# Side-chain replacements in a minibinder against PqqD

The target is coenzyme PQQ synthesis protein D (PqqD) from Demequina.

Target sequence: MNRRLTRTPGLAEVVREDRAVVLNLPQLEEQQSPYVFEGPAFEIWRRIDGSRSQRLIVSELAAAFEVDEDVMEQDVRGFVATIAELGLIDYGQPDA

Starting binder, the first template: SNVNPGDIVKDFARSVRQNFENYLEKGIITLENAKRTHAMLKGFVDRIKDKKYKKEGEEELEEIEKIIKKFE

Backbone model:
């Protein structure tokens, strides 16, 4: 996965120092509660701003938390797959 | 995670108000979704206990309603 990750248009969010609370406005007819991202999920979420591929997010977080990239890649892949399935992110331009 | 939900709720209302006109203009949300969002936020704001946050949330709801009416 080398495409840059972006947030889906139409989200409303509140960001705090240690968490983000996110609501997917276009899908309110499904009556989902807001999603709360804390800890590692928050660190991944806050980097999904249209400027980073999944690979880059893994590299940055592995360095920041001083953990093996293979371990971090597994965690990031799982979370990204989950939020993609929830319709919270889109894939943009391929990473050059 | 809910120690001070009034602050979070009023900031959600503010986030919605700040984005609603653009989302409606660009077709990112429908008028029906906008009305449902307003009703949901009103329910949350009505339950805020802190008087300052509740007033702030109500002000955002009034502005959201004005935006919705522009598209009706």
């Amino acid at each position: 996965m080398n495409r840059r990750l972006t947030r889906t248009p139409g989200l409303a969010e509140v960001v705090r120092e240690d968490r983000a609370v996110v609501l997917n406005l276009p899908q309110l007819e499904e009556q989902q509660s807001p999603y709360v991202f804390e800890g590692p999920a928050f660190e991944i979420w806050r980097r999904i701003d249209g400027s980073r591929s999944q690979r880059l997010i893994v590299s940055e977080l592995a360095a920041a938390f001083e953990v093996d990239e293979d371990v971090m890649e597994q965690d990031v892949r799982g979370f990204v797959a989950t939020i993609a399935e929830l319709g919270l992110i889109d894939y943009g331009q391929p990473d050059a | 995670s809910n120690v001070n939900p009034g602050d979070i709720v009023k900031d959600f209302a503010r986030s919605v108000r700040q984005n609603f006109e653009n989302y409606l203009e660009k077709g990112i949300i429908t008028l029906e979704n906008a009305k449902r969002t307003h009703a949901m936020l009103k329910g949350f704001v009505d339950r805020i206990k802190d008087k300052k946050y509740k007033k702030e949330g109500e002000e955002e709801l009034e502005e959201i309603e004005k935006i919705i009416k522009k598209f009706e």

Every binding outcome here is computed from a predicted structure, and neither structures nor outcomes are measured.

## Glutamate in place of Asp11

With glutamate in place of the binder's Asp11, predicted binding is unchanged. From the first helix, both side chains rest against target Val14, but the longer glutamate loses the salt bridge to target Arg16. Binder Ser1 gains a hydrogen bond to target Asp18, which may compensate. The template keeps aspartate.

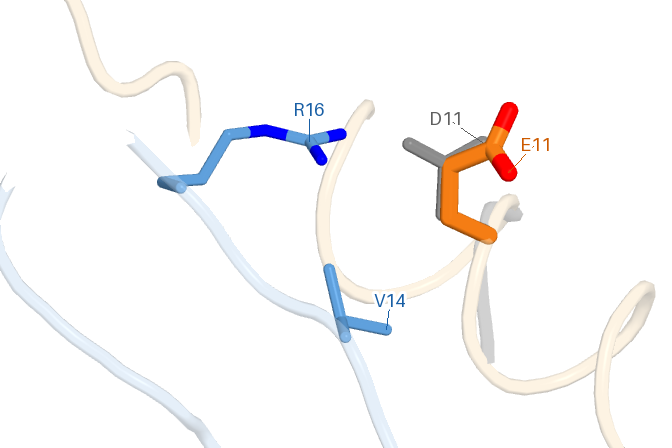
Glutamate (orange) in place of Asp11 (gray), with target Val14 and Arg16 in blue. In every panel, a dashed line is a polar contact in that particular model; the text goes by what most predictions agree on, which may be fewer bonds.

## Tryptophan in place of Phe12

Tryptophan in place of Phe12 gives a comparable predicted binder. Phenylalanine reaches from the first helix to a hydrophobic target patch of Ala12, Val14, Val21, Leu23 and Pro34. The larger ring covers the same residues except Ala12, so extra bulk appears to add nothing, and it is not kept.

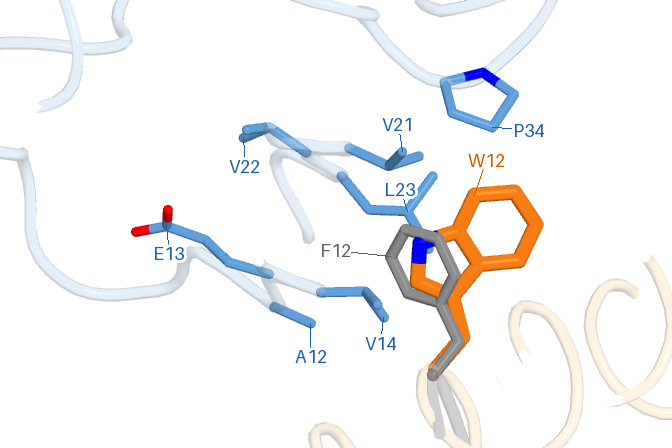
Tryptophan in place of Phe12, with target Ala12, Val14, Val21, Leu23 and Pro34.

## Methionine in place of Ile29

The modelled interface holds steady with methionine in place of Ile29. This binder loop position keeps its contact with target Leu25 and gives up target Pro26. Meanwhile binder Val16 meets that leucine and binder Asn33 leans on that proline, perhaps balancing the loss. Isoleucine stays.

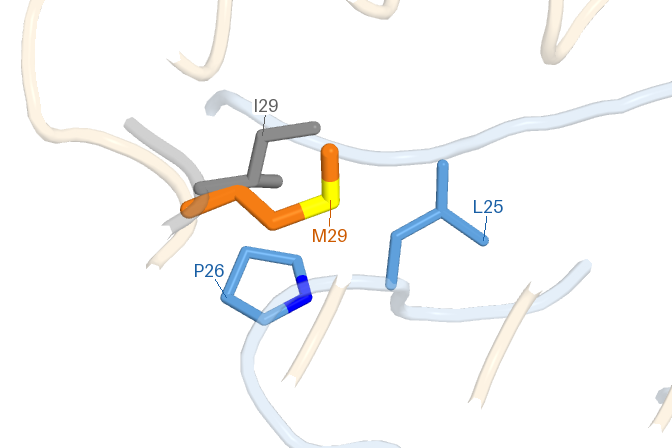
Methionine in place of Ile29, beside target Leu25 and Pro26.

## Tryptophan in place of Ile29

Tryptophan in place of Ile29 makes a poorer predicted binder. Isoleucine fits against target Leu25 and Pro26, whereas the mutant cannot be placed reliably. A broad, rigid ring may suit this loop less well than an aliphatic chain.

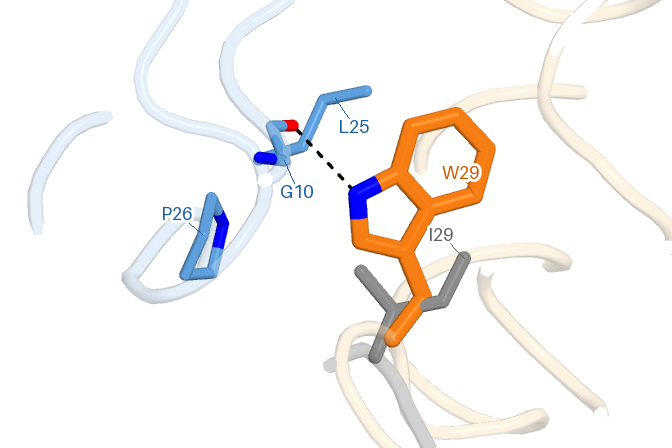
Tryptophan in place of Ile29, near target Gly10, Leu25 and Pro26.

## Methionine in place of Ser1

Methionine in place of Ser1 leaves predicted binding about level. At the binder's N-terminus, serine only grazes target Arg19, and methionine finds no lasting partner for its hydrophobic side chain. The template is unaltered.

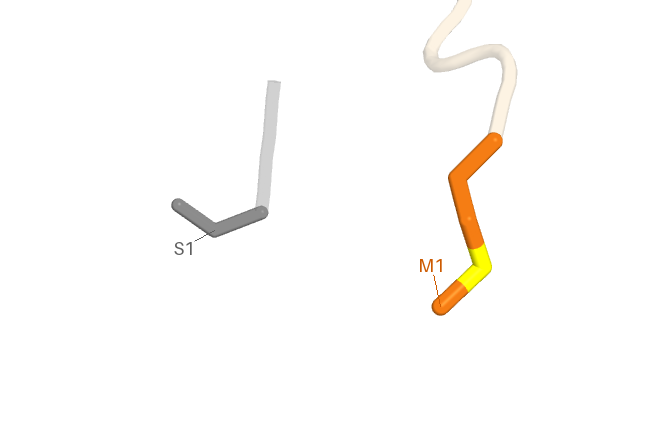
Methionine in place of Ser1, with the old binder laid onto the new pose and no target residue close enough to draw.

## Asparagine in place of Asp11

Asparagine in place of Asp11 is predicted neither to stabilize nor to destabilize the complex. A neutral amide cannot reproduce aspartate's salt bridge to target Arg16, but the mutant's pose is too uncertain for contacts to explain the result. Aspartate remains.

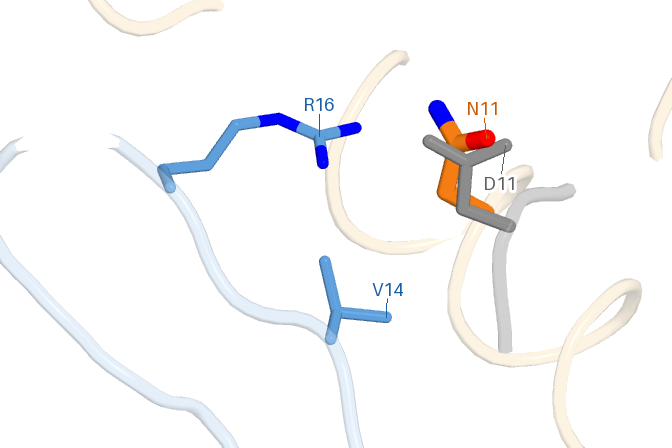
Asparagine in place of Asp11, with target Val14 and Arg16.

## Glutamine in place of Thr37

With glutamine in place of Thr37, the modelled interface deteriorates. Threonine, on the second helix, sits against target Leu28. The mutant has no dependable pose, so it is only an inference that a longer polar chain fits badly beside that leucine.

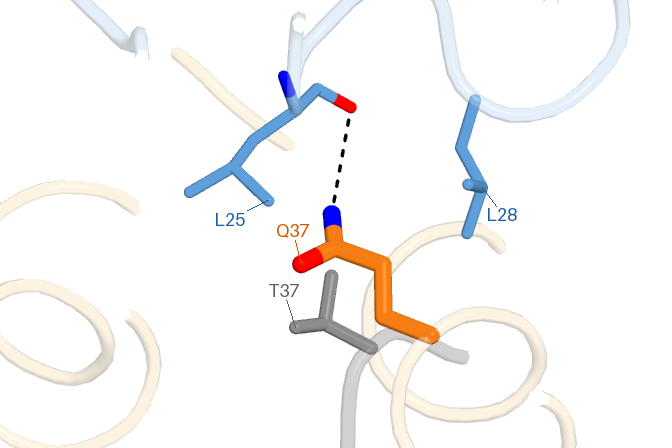
Glutamine in place of Thr37, beside target Leu25 and Leu28.

## Leucine in place of Asn4

Leucine in place of Asn4 yields a far better predicted binder. Asparagine, in the N-terminal loop, has no consistent target contact, while leucine settles against target Val21 and Pro34, plausibly shielding more of the hydrophobic patch from water.

Other contacts also appear: binder Ile8 meets target Arg16, binder Asn33 leans on target Pro26, and binder Arg36 hydrogen-bonds to the backbone of target Leu28. The benefit may therefore include better seating of the whole binder. This mutant becomes the template.

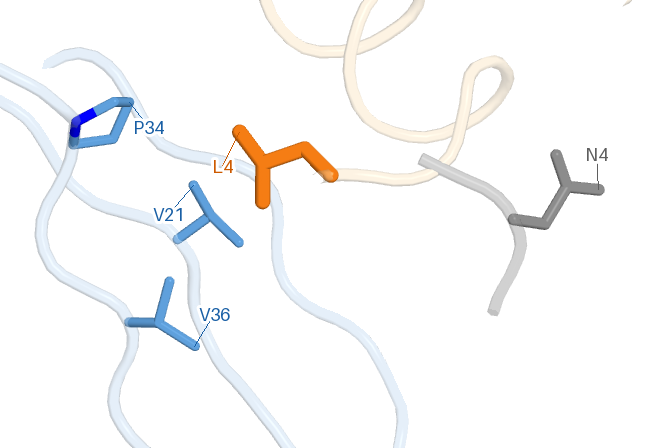
Leucine in place of Asn4, with target Val21, Pro34 and Val36 and the old binder laid onto the new pose.

## Glutamate in place of Val3

Glutamate in place of Val3 makes no appreciable difference to the new template's predicted binding. Although this loop position neighbors binder Leu4, neither side chain engages the target steadily, which probably explains why a charge is tolerated. Binder Thr37 loses contact with target Leu25 at no evident cost. Valine stays.

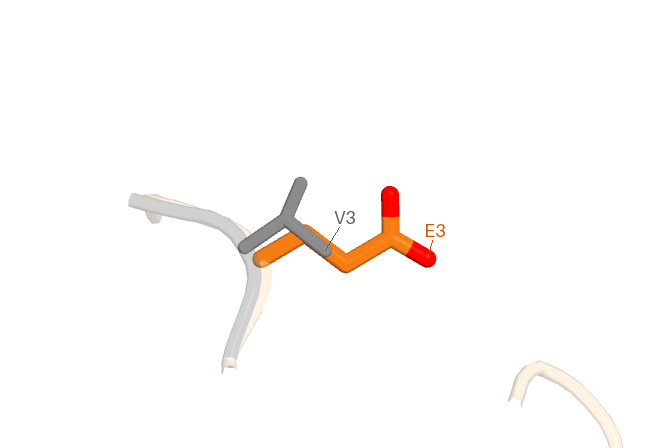
Glutamate in place of Val3, with no target residue near enough to show.

## Lysine in place of Ile8

Lysine in place of Ile8 is predicted to destabilize the complex severely. Isoleucine, on the first helix, lies against target Arg16 and Val21; with lysine, the model finds no reliable arrangement. A likely cause is a positive charge set beside both an arginine and a nonpolar surface.

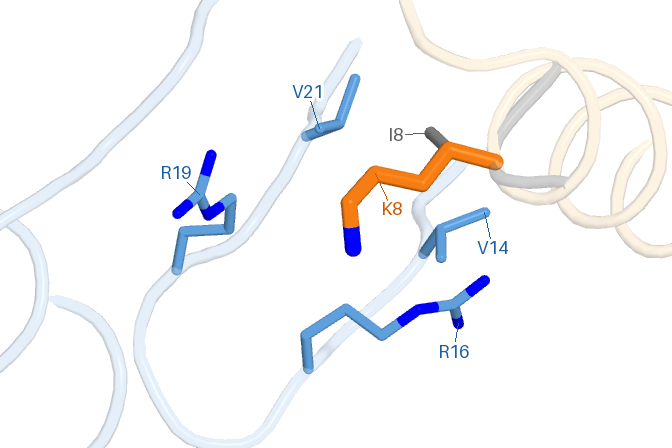
Lysine in place of Ile8, with the mutant laid onto the template's pose near target Val14, Arg16, Arg19 and Val21.

## Serine in place of Asn33

Predicted binding is reduced with serine in place of Asn33. Asparagine, on the second helix, both rests on target Pro26 and hydrogen-bonds to its backbone. The shorter serine bonds to the backbone of target Leu25 instead and loses the packing, apparently an unequal exchange.

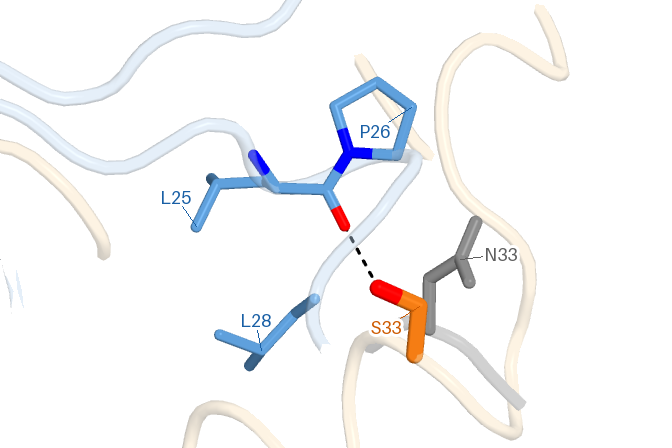
Serine in place of Asn33, with target Leu25, Pro26 and Leu28.

## Tyrosine in place of Phe20

The mutant with tyrosine in place of Phe20 is a much poorer predicted binder. Either ring on the first helix only brushes target Leu25, so the contacts do not explain the drop. The added hydroxyl might be hard to accommodate without a hydrogen-bond partner.

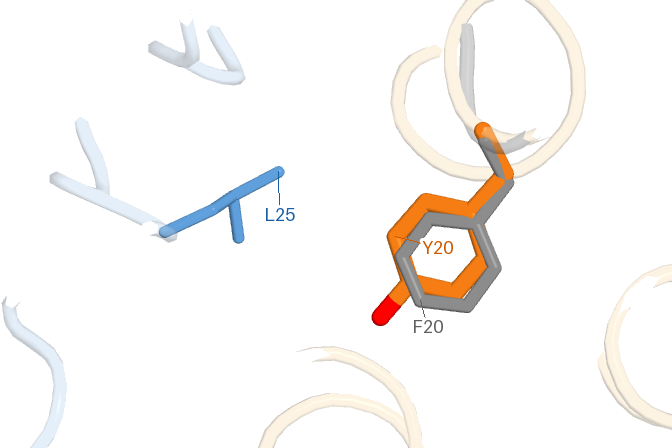
Tyrosine in place of Phe20, beside target Leu25.

## Leucine in place of Phe44

With leucine in place of Phe44, the modelled interface improves. Both side chains extend from the second helix to target Pro34, so no new partner accounts for the gain. The smaller leucine may simply fit more comfortably against the proline ring. Leu44 joins Leu4 in the template.

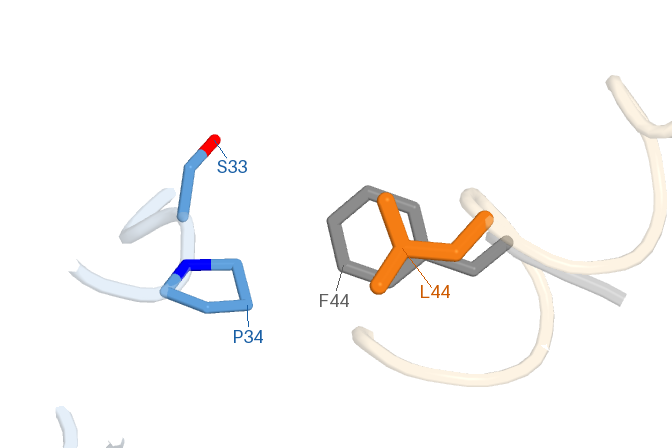
Leucine in place of Phe44, next to target Ser33 and Pro34.

## Leucine in place of Met40

Leucine in place of Met40 leaves predicted binding essentially unchanged. This second-helix position keeps target Leu23 and trades target Pro34 for target Leu28, one nonpolar partner for another. Binder Arg36 also loses touch with target Glu29. The template retains methionine.

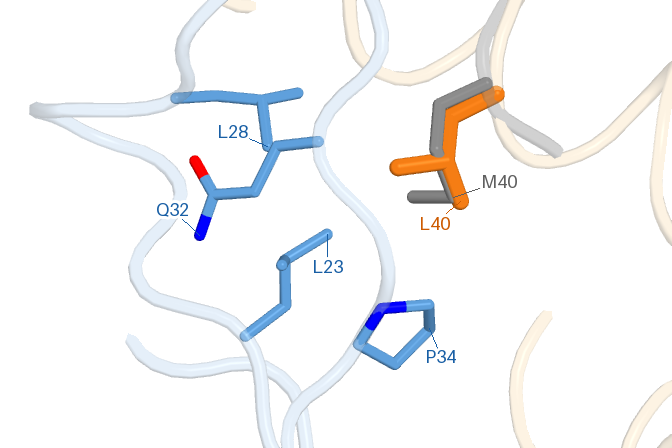
Leucine in place of Met40, among target Leu23, Leu28, Gln32 and Pro34.

## Methionine in place of Asn33

The modelled interface deteriorates sharply with methionine in place of Asn33. Methionine still lies against target Pro26 but cannot donate the hydrogen bond to its backbone. Together with the serine mutant, this suggests that the position needs both packing and a polar link, which asparagine supplies together.

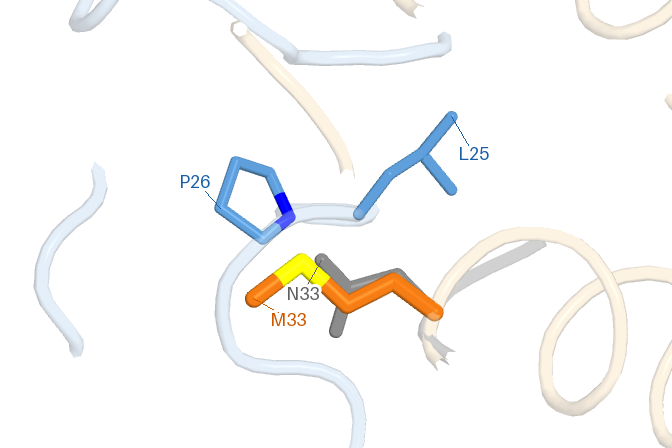
Methionine in place of Asn33, with target Leu25 and Pro26.

## Threonine in place of Ile28

Threonine in place of Ile28 is predicted to destabilize the complex. In this template the loop isoleucine only skims target Pro9, Gly10 and Pro26, as does threonine. The contacts offer no explanation, though even light nonpolar cover may be useful here.

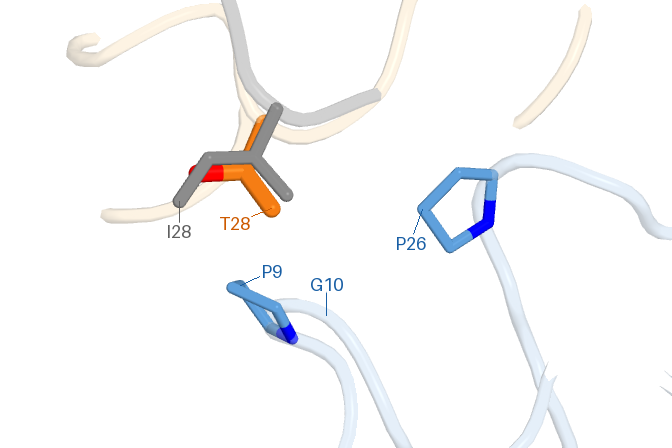
Threonine in place of Ile28, near target Pro9, Gly10 and Pro26.

## Histidine in place of Ile29

With histidine in place of Ile29, predicted binding is greatly reduced. Histidine still touches target Leu25 and Pro26, and the losses lie elsewhere. Binder Tyr23 gives up its hydrogen bond to the backbone of target Leu11 and its contact with target Leu25, while binder Met40 leaves target Leu23. As methionine is tolerated on the first template and tryptophan is not, a ring here may disturb how the surrounding binder sits.

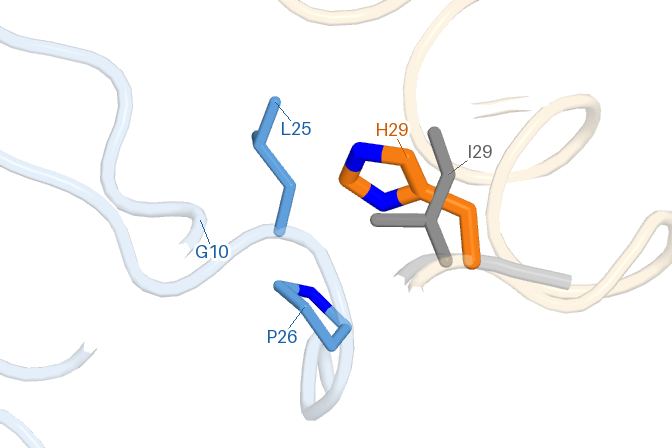
Histidine in place of Ile29, with target Gly10, Leu25 and Pro26.

## Leucine in place of Phe12

Leucine in place of Phe12 is predicted to stabilize the complex greatly. It keeps target Glu13, Val14, Leu23 and Pro34 as partners while releasing target Ala12 and Val21. Binder Phe20 now rests on target Leu25 and binder Met40 reaches target Gln31, whereas binder Arg36 loses its hydrogen bond to target Leu28 and its packing against target Leu28 and Glu29.

Since tryptophan brings no gain on the first template, one reading is that the patch accepts a ring but a smaller side chain lets the helices settle better. This replacement is kept.

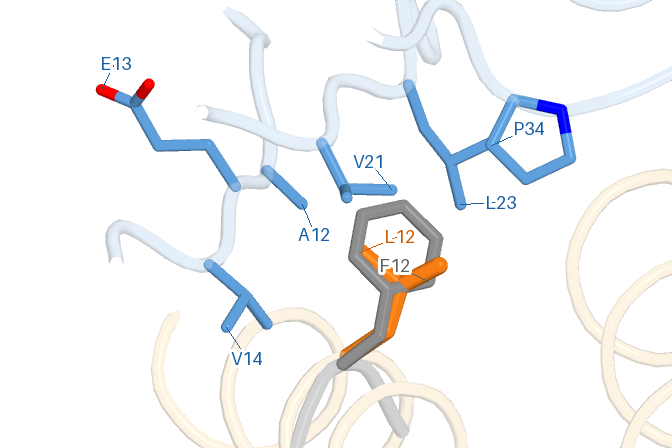
Leucine in place of Phe12, with target Ala12, Glu13, Val14, Val21, Leu23 and Pro34.

## Leucine in place of Asn4, Phe12 and Phe44

The best design overall carries these three leucines and is a far better predicted binder than the start, with a confidently modelled interface.

Final sequence: SNVLPGDIVKDLARSVRQNFENYLEKGIITLENAKRTHAMLKGLVDRIKDKKYKKEGEEELEEIEKIIKKFE

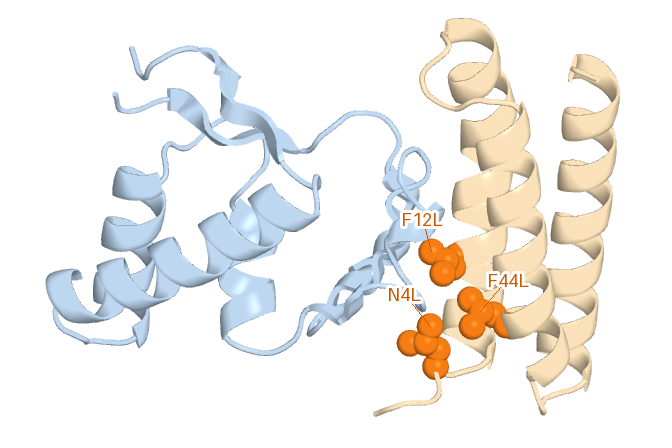
The whole final complex, with the target pale blue, the binder pale orange, and binder Leu4, Leu12 and Leu44 as orange spheres.

The predictions favor aliphatic side chains over the target's Val14, Val21, Leu23 and Pro34 patch: leucine at binder positions 4, 12 and 44, and isoleucine at 8. Along the target's Pro9 loop and its stretch from Leu25 to Leu28, they favor keeping binder Phe20, Ile28, Ile29 and Thr37, with methionine tolerated at 29 and either methionine or leucine at 40.

Polar contacts accompany this packing. Binder Ser15, Tyr23 and Asn33 hydrogen-bond to the backbones of target Glu13, Leu11 and Pro26, respectively; only Asn33 is tested, and it outperforms both alternatives. Binder Asp7 and Asp11 form salt bridges with target Arg16, although position 11 also accepts glutamate or asparagine.

On the binder, the predictions disfavor lysine at 8, tyrosine at 20, threonine at 28, aromatic rings at 29, serine or methionine at 33, and glutamine at 37.